Biochemist: The target is a DUF4314 domain-containing protein, or possibly one domain of it. The site is a mostly helical surface, facing a 70-residue minibinder.

Target sequence: MYFPDRKIVERVKEQYPEGSRVELIHMEDPYRIEMTAGLKGTVTSVDDTGTIHVHWDNGCCLGVVYGEDSCKKLDTVKVICYNDEETWDSRDDAMEFYLKAMASSEGSEQSRYAKIVSELAMGKAVCTDSEE

Starting binder: QSSSEEFLEAVLSFLAENESEFLENEEFIEALFRSFNSVMRDLDPDGGDYPQFESADEMREAARSYAERQ

Co-folded model of the target and the binder:
């Protein structure tokens, strides 16, 4: 097996820091039917061979091997609501959720959800239910 | 449908109450219009009784009309 050079490994480490959310594109493991395209997971590390180690949402801990497997980094957004931090894999999903929450609530609760909706719509990386 | 009507009214009411802050912000209203249409598609998949807006301008005008009826 041919390992990628140091420059490539450094680039992978920069792109996939611990805690990154990823989506599986392809994995060369025919014995694991649960390892299908679209599966999501959280990066735990990138080793010196360029393998991206992932804790997958189905519970598996298989790595994405450079040159054999592939994944993509998800464009996540953080939402802080009632002092609880949530990470969303999709801004569109978060937007839909909080728009529905706003529509089904009243008063100060509605105002909190509306603030999150506005910050999501403005493209902020961290969206909060309160003014700073 | 009742849930889609409730959703539409809540969004229009929100926009009507916040005209200067949100209706005049082009980037905001463009993002909101896309998410609104996505939710309405789920609530009314046949595209029947309630509008999906064709543009952010159309949503803005609907919010203003809603405000005038209050």
């Amino acid at each position: 097996m041919y390992f990628p050079d140091r420059k490539i490994v450094e680039r992978v480490k920069e792109q996939y820091p611990e805690g990154s959310r990823v989506e599986l594109i392809h994995m060369e493991d025919p014995y694991r039917i649960e390892m299908t395209a679209g599966l999501k997971g959280t990066v735990t590390s990138v080793d010196d061979t360029g393998t991206i180690h992932v804790h997958w949402d189905n519970g598996c801990c298989l790595g994405v091997v450079y040159g054999e497997d592939s994944c993509k980094k998800l464009d996540t957004v953080k939402v802080i609501c009632y002092n609880d931090e949530e990470t969303w894999d999709s801004r569109d999903d978060a937007m839909e959720f909080y728009l529905k929450a706003m529509a089904s609530s009243e008063g100060s609760e509605q105002s909190r959800y509306a603030k999150i909706v506005s910050e999501l719509a403005m493209g902020k990386a961290v969206c909060t239910d309160s003014e700073e | 449908q009742s849930s889609s009507e409730e959703f539409l009214e809540a969004v229009l009411s929100f926009l009507a109450e916040n005209e200067s802050e949100f209706l005049e912000n082009e980037e905001f209203i463009e993002a909101l219009f896309r998410s609104f249409n996505s939710v309405m598609r789920d609530l009314d998949p046949d595209g029947g009784d309630y509008p999906q807006f064709e543009s952010a301008d159309e949503m803005r005008e609907a919010a203003r009309s809603y405000a005038e009826r209050q």

Structural biologist: All structures and binding outcomes here are computed, not measured. The binder's first two helices cover a nonpolar patch including the target's Met95, Leu99, Met102, Ala103 and Ala121, bordered by its charged Arg91, Asp92, Glu96 and Lys100.

Biochemist: The binder's Leu32, in helix 2, rests on the target's Met95 and Leu99. What is the expected outcome of Leu32→Ile?

Structural biologist: Probably much improved binding, making this the incumbent, the design to beat. Ile32 keeps Met95 and trades Leu99 for Ala121, while the binder's Ser38 settles against Glu96. Branching nearer the backbone apparently fits better.

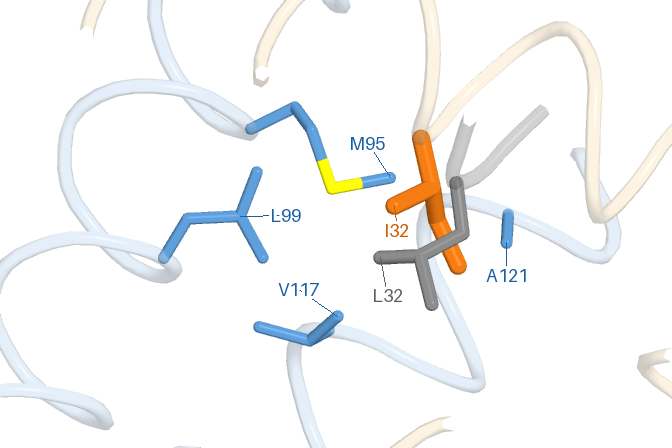
Leu32→Ile near the target's Met95, Leu99, Val117 and Ala121, with the old side chain gray, the new orange and target residues blue. These views use one predicted model apiece and draw its polar contacts as dashes; the discussion ignores those that don't recur across predictions.

Biochemist: Phe22 touches the target's Ser118, Ser35 its Met95 and Glu96, and Val39 its Glu96 and Lys100. Is Phe22→Leu with Ser35→Gly and Val39→Glu an improvement or a regression?

Structural biologist: A large predicted regression, with no reliable placement of the binder. Glu39 might repel Glu96, but no substitution is isolated.

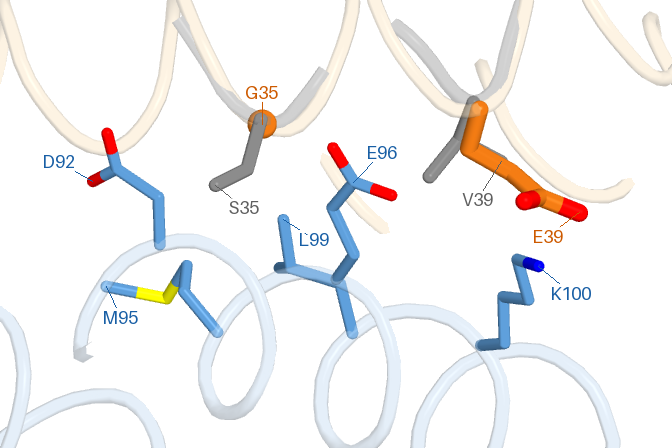
Val39→Glu and Ser35→Gly overlaid on the earlier pose, near the target's Asp92, Glu96 and Lys100.

Biochemist: Val11, in helix 1, grazes the target's Leu99 and Met102. Does Val11→Leu, with Phe22→Ser and Ser35→Lys, weaken binding?

Structural biologist: Yes, greatly, by prediction, and again the pose is uncertain. Lysine may crowd position 35, though either companion could be responsible.

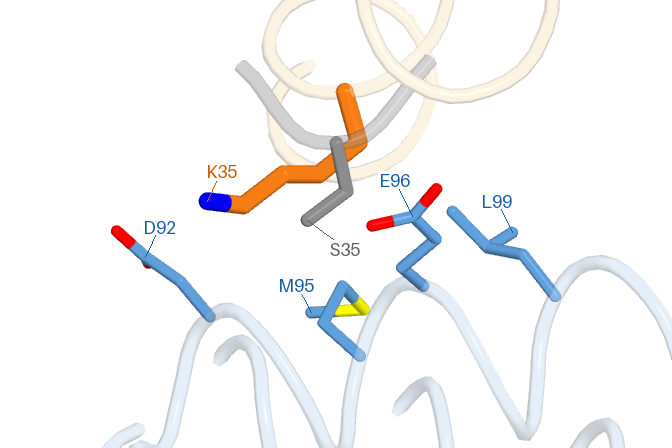
Ser35→Lys near the target's Asp92, Met95, Glu96 and Leu99.

Biochemist: Phe28, in helix 2, lies against the target's Ala121 and Met122. What should Phe28→Ser do?

Structural biologist: Probably diminish binding. Ser28 touches Ala121 and hydrogen-bonds to its backbone, and the binder's Phe22 also reaches Ala121. A hydroxyl may be costly to strip of water here.

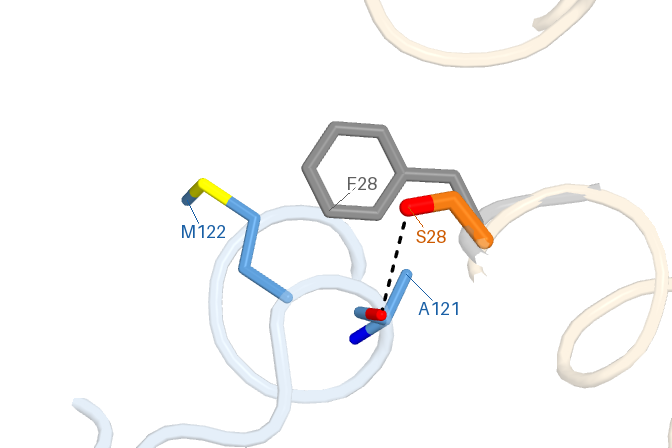
Phe28→Ser beside the target's Ala121 and Met122.

Biochemist: And Phe28→Ala, replacing that same ring: improvement or regression?

Structural biologist: A predicted improvement, and the new incumbent. Ala28 touches Ala121, the binder's Ala31 eases off it, and Phe22 takes over Met122. Given serine's result, small and nonpolar seems to suit this spot.

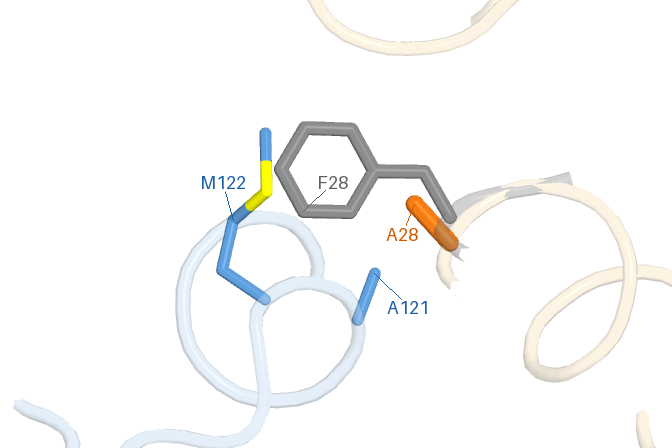
Phe28→Ala beside the target's Ala121 and Met122.

Biochemist: The binder's loop residue Ser55 has no lasting target contact. Does Ser55→Thr weaken binding?

Structural biologist: Not weaker, just equivalent in prediction. Threonine makes no lasting contact either.

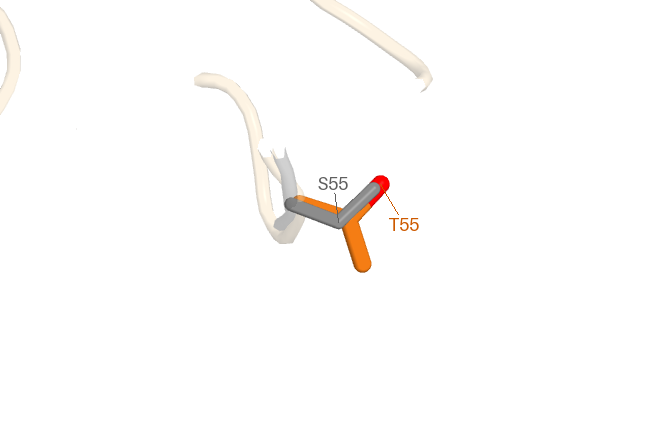
Ser55→Thr, with no target residue close enough to draw.

Biochemist: Ser4, early in helix 1, is also off the interface. What is expected of Ser4→Pro?

Structural biologist: Probably unchanged binding. Pro4 stays clear, although the binder's Ser2 gains a hydrogen bond to the target's Ala103 backbone. Helices often tolerate proline in their first turn.

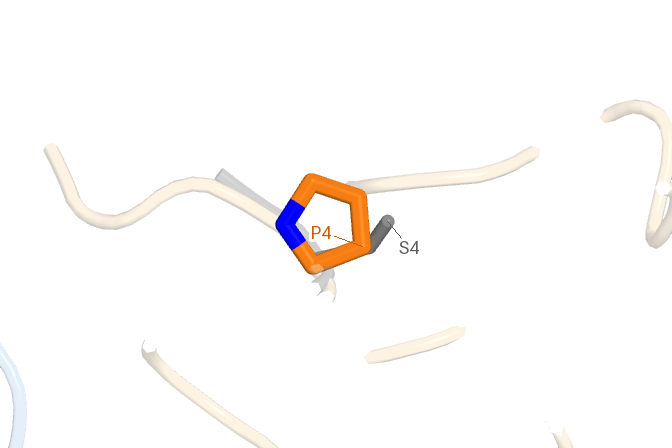
Ser4→Pro, with no target residue nearby.

Biochemist: Phe36, in helix 2, brushes the target's Leu99. Is Phe36→Tyr a gain or a loss?

Structural biologist: Neither; it is predicted on par. Tyr36 is similarly marginal, and two lost contacts, Ile32 with Met95 and Ser35 with Asp92, apparently cost little.

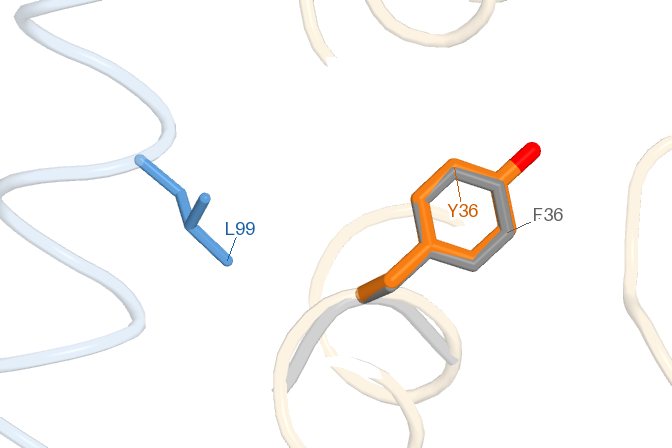
Phe36→Tyr near the target's Leu99.

Biochemist: Asp42, further along, has no steady partner in the incumbent. Does Asp42→Lys make a weaker binder?

Structural biologist: No, an equivalent one in the model. Lys42 forms a salt bridge with the target's Glu96, but exposed ion pairs compete with water, which may explain the flat result.

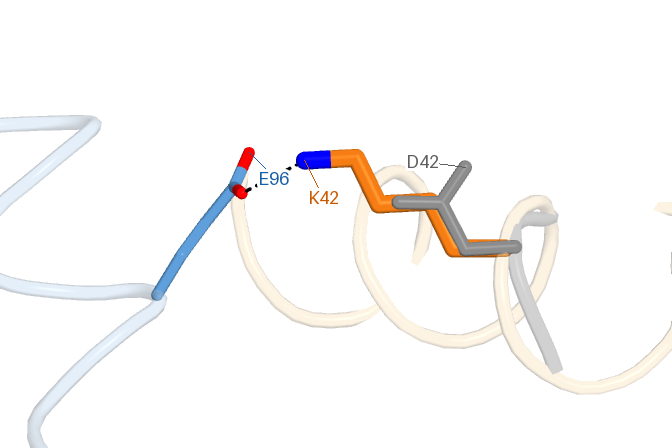
Asp42→Lys near the target's Glu96.

Biochemist: Phe22, in helix 1, now leans on the target's Met122. What is the forecast for Phe22→Gln?

Structural biologist: Probably unchanged binding. Gln22 hydrogen-bonds to Ser118 instead, perhaps compensating, while Ser35 loses its bond to Asp92. The ring seems dispensable.

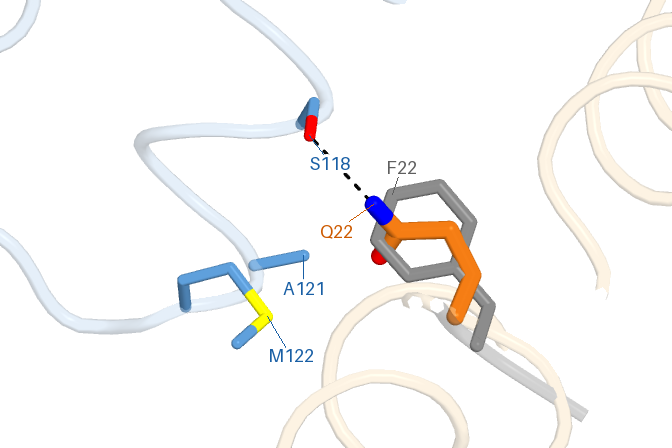
Phe22→Gln near the target's Ser118, Ala121 and Met122.

Biochemist: Phe14 covers the target's Met102, Ala114 and Val117, Ala31 skims Met95 and Ala121, and Val39 meets Glu96 and Lys100. Is Phe14→Leu with Ala31→Arg and Val39→His better or worse?

Structural biologist: A predicted regression. Leu14 keeps its partners. Arg31 touches Ala121 and bonds to its backbone, but presses against the like-charged Arg91. His39 retains only Lys100, Phe7 loses Lys100, and Ser35 loses Asp92 and Glu96. This variant cannot apportion blame.

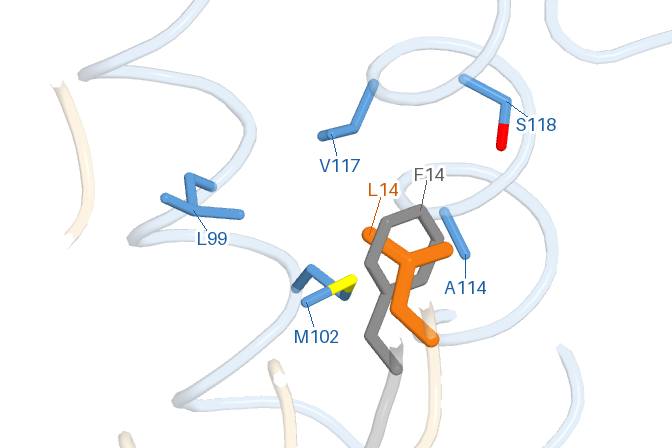
Phe14→Leu near the target's Met102, Ala114 and Val117.

Biochemist: Ser35 hydrogen-bonds to the target's Asp92 backbone and touches Met95 and Glu96. Does Ser35→Ala weaken binding?

Structural biologist: No, predicted binding is equivalent. Ala35 keeps Met95 and Glu96, so the hydrogen bond appears unnecessary.

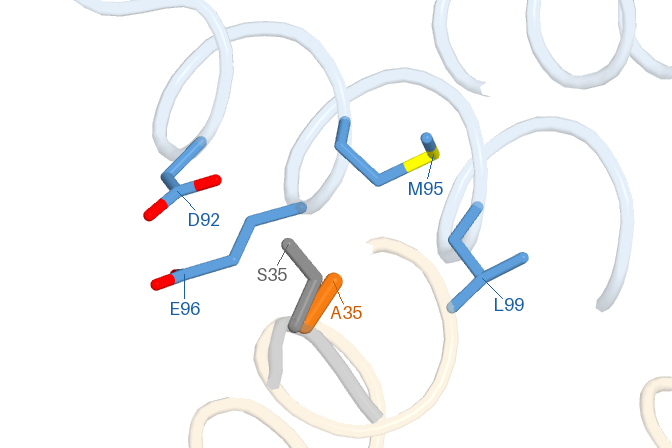
Ser35→Ala near the target's Asp92, Met95 and Glu96.

Biochemist: Glu21, in helix 1, just reaches the target's Ser118 and Met122. What is expected of Glu21→Trp?

Structural biologist: Probably much diminished binding. Trp21 lies on both, but Phe22 loses Met122, and Ser35 loses Asp92 and Glu96. The bulky indole may disturb how both helices sit.

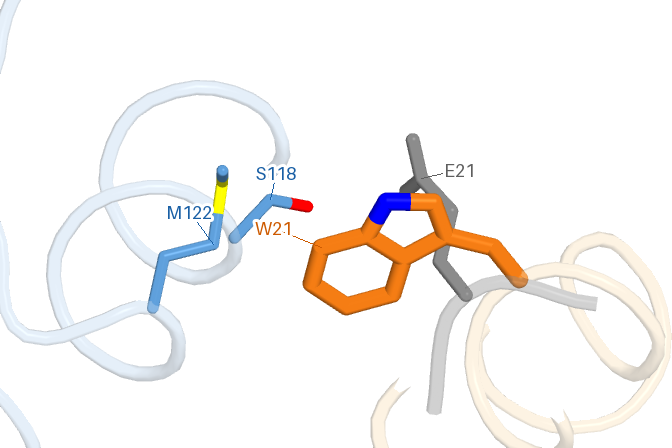
Glu21→Trp beside the target's Ser118 and Met122.

Biochemist: Ala31, Ser35 and Val39 still line helix 2, facing the target's Ala121, Met95 and Glu96. Is Ala31→Arg with Ser35→Gly and Val39→His an improvement or a regression?

Structural biologist: A predicted improvement, so all three enter the incumbent. Arg31 again touches Ala121 and bonds to its backbone, with Arg91 nearby. Gly35 makes only light contact. His39 meets Glu96 and Lys100, with a backbone hydrogen bond to Glu96. The binder's Arg34 gains Asp92, while Phe7 loses Lys100. Glycine may let the helix settle closer, but the credit belongs to the set.

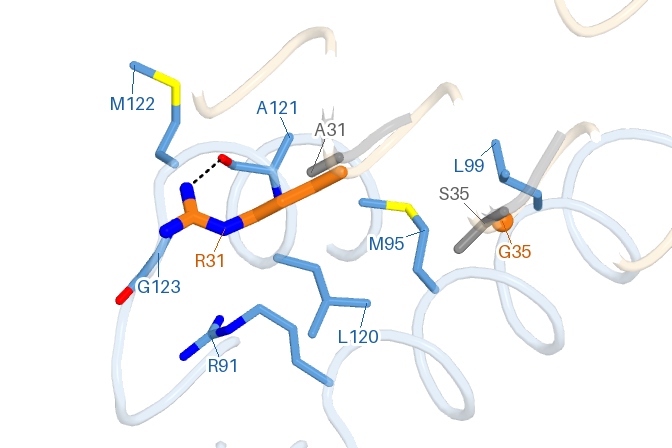
Ala31→Arg and Ser35→Gly near the target's Arg91, Met95, Leu99 and Ala121.

Biochemist: Phe36 still brushes the target's Leu99. Does Phe36→Tyr weaken this incumbent?

Structural biologist: No, it is modelled as equivalent. Tyr36 also just skims Leu99, so the hydroxyl seems to add nothing.

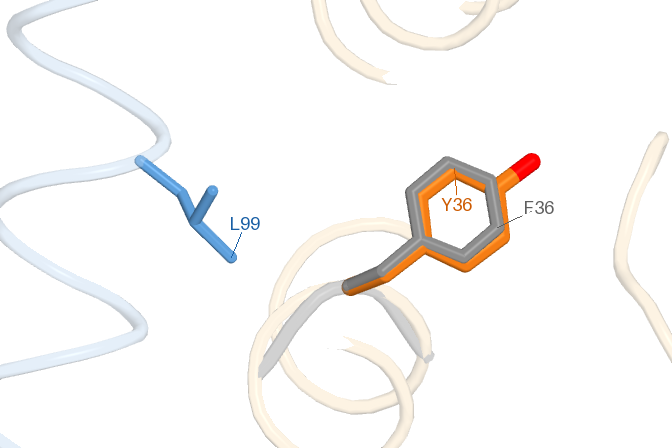
Phe36→Tyr beside the target's Leu99.

Biochemist: Phe14 still covers the target's Met102, Ala114 and Val117. What should Phe14→Leu do alone?

Structural biologist: Probably diminish binding. Leu14 keeps Met102 and Val117 but misses Ala114. The ring likely fills this patch better, which could also explain the earlier triple containing Leu14.

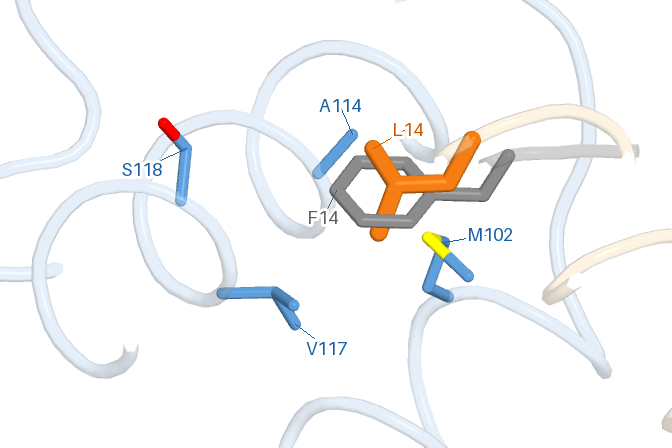
Phe14→Leu near the target's Met102, Ala114, Val117 and Ser118.

Biochemist: Phe7 rests on the target's Leu99 and Ala103, the loop's Asn25 grazes Met122, and Ala28 touches Ala121. Is Phe7→Met with Asn25→Asp and Ala28→Val better or worse?

Structural biologist: A large predicted regression, in a different pose. Met7 lands on Ser118, Ala121 and Met122, Val28 grazes Ala103, and Asp25 has no steady partner. Losing the ring or enlarging position 28 might unseat the binder; the causes cannot be separated.

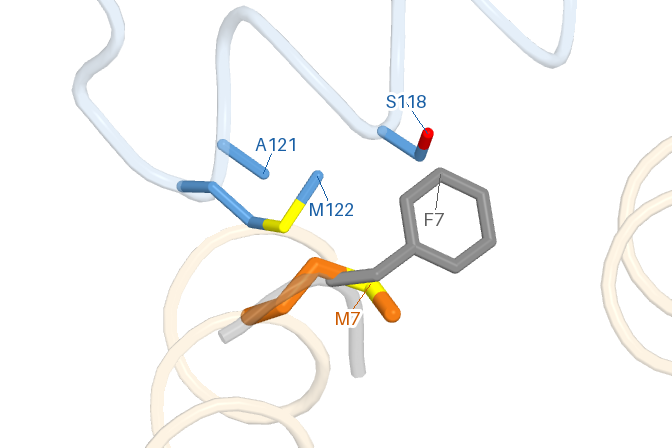
Phe7→Met, with the old binder overlaid on the new pose, near the target's Ser118, Ala121 and Met122.

Biochemist: Phe14 has its same partners, Glu21 skims the target's Met122, and Asp42 now sits near the like-charged Glu96. Does Phe14→Leu with Glu21→Leu and Asp42→Lys weaken binding?

Structural biologist: Not weaker, just equivalent in prediction. Leu14 again misses Ala114, Leu21 takes Met122 from Phe22, and Lys42 pairs with Glu96. One or both companions may offset the cost of Leu14.

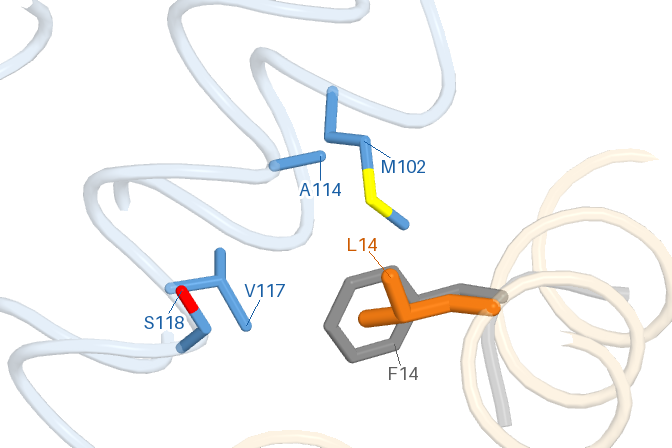
Phe14→Leu facing the target's Met102, Ala114, Val117 and Ser118.

Biochemist: Which design comes out best?

Structural biologist: The one carrying Phe28→Ala, Ala31→Arg, Leu32→Ile, Ser35→Gly and Val39→His. Its modelled interface is confident, and its predicted binding far exceeds the start's.

Final binder: QSSSEEFLEAVLSFLAENESEFLENEEAIERIFRGFNSHMRDLDPDGGDYPQFESADEMREAARSYAERQ

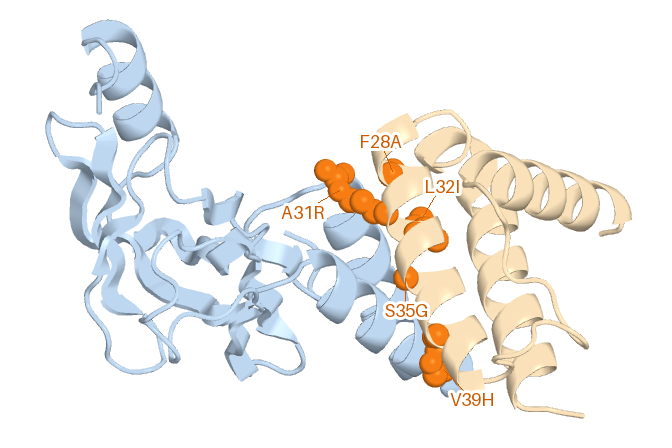
The final complex, target pale blue and binder pale orange, with side chains that differ from the start as orange spheres.

Biochemist: What does this target want from a binder?

Structural biologist: The predictions favor a closely fitted nonpolar core. On helix 1, that means an aromatic Phe14 over the target's Met102, Ala114 and Val117. Phe7 and Ala10 cover Ala103, though neither is varied alone. Helix 2 does best with small, nonpolar Ala28 against Ala121 and branched Ile32 between Met95 and Ala121. Arg31, Gly35 and His39 are favored together, with the binder's Arg34 and Ser38 engaging the target's Asp92 and Glu96. Positions 4, 22, 36, 42 and 55 tolerate the single substitutions tried.

The predictions argue against tryptophan at 21, serine at 28 and leucine alone at 14. Lysine at 35, glutamate at 39, and Met7 with Val28 are suspect only from combinations. An added hydrogen bond or salt bridge does not by itself promise better predicted binding.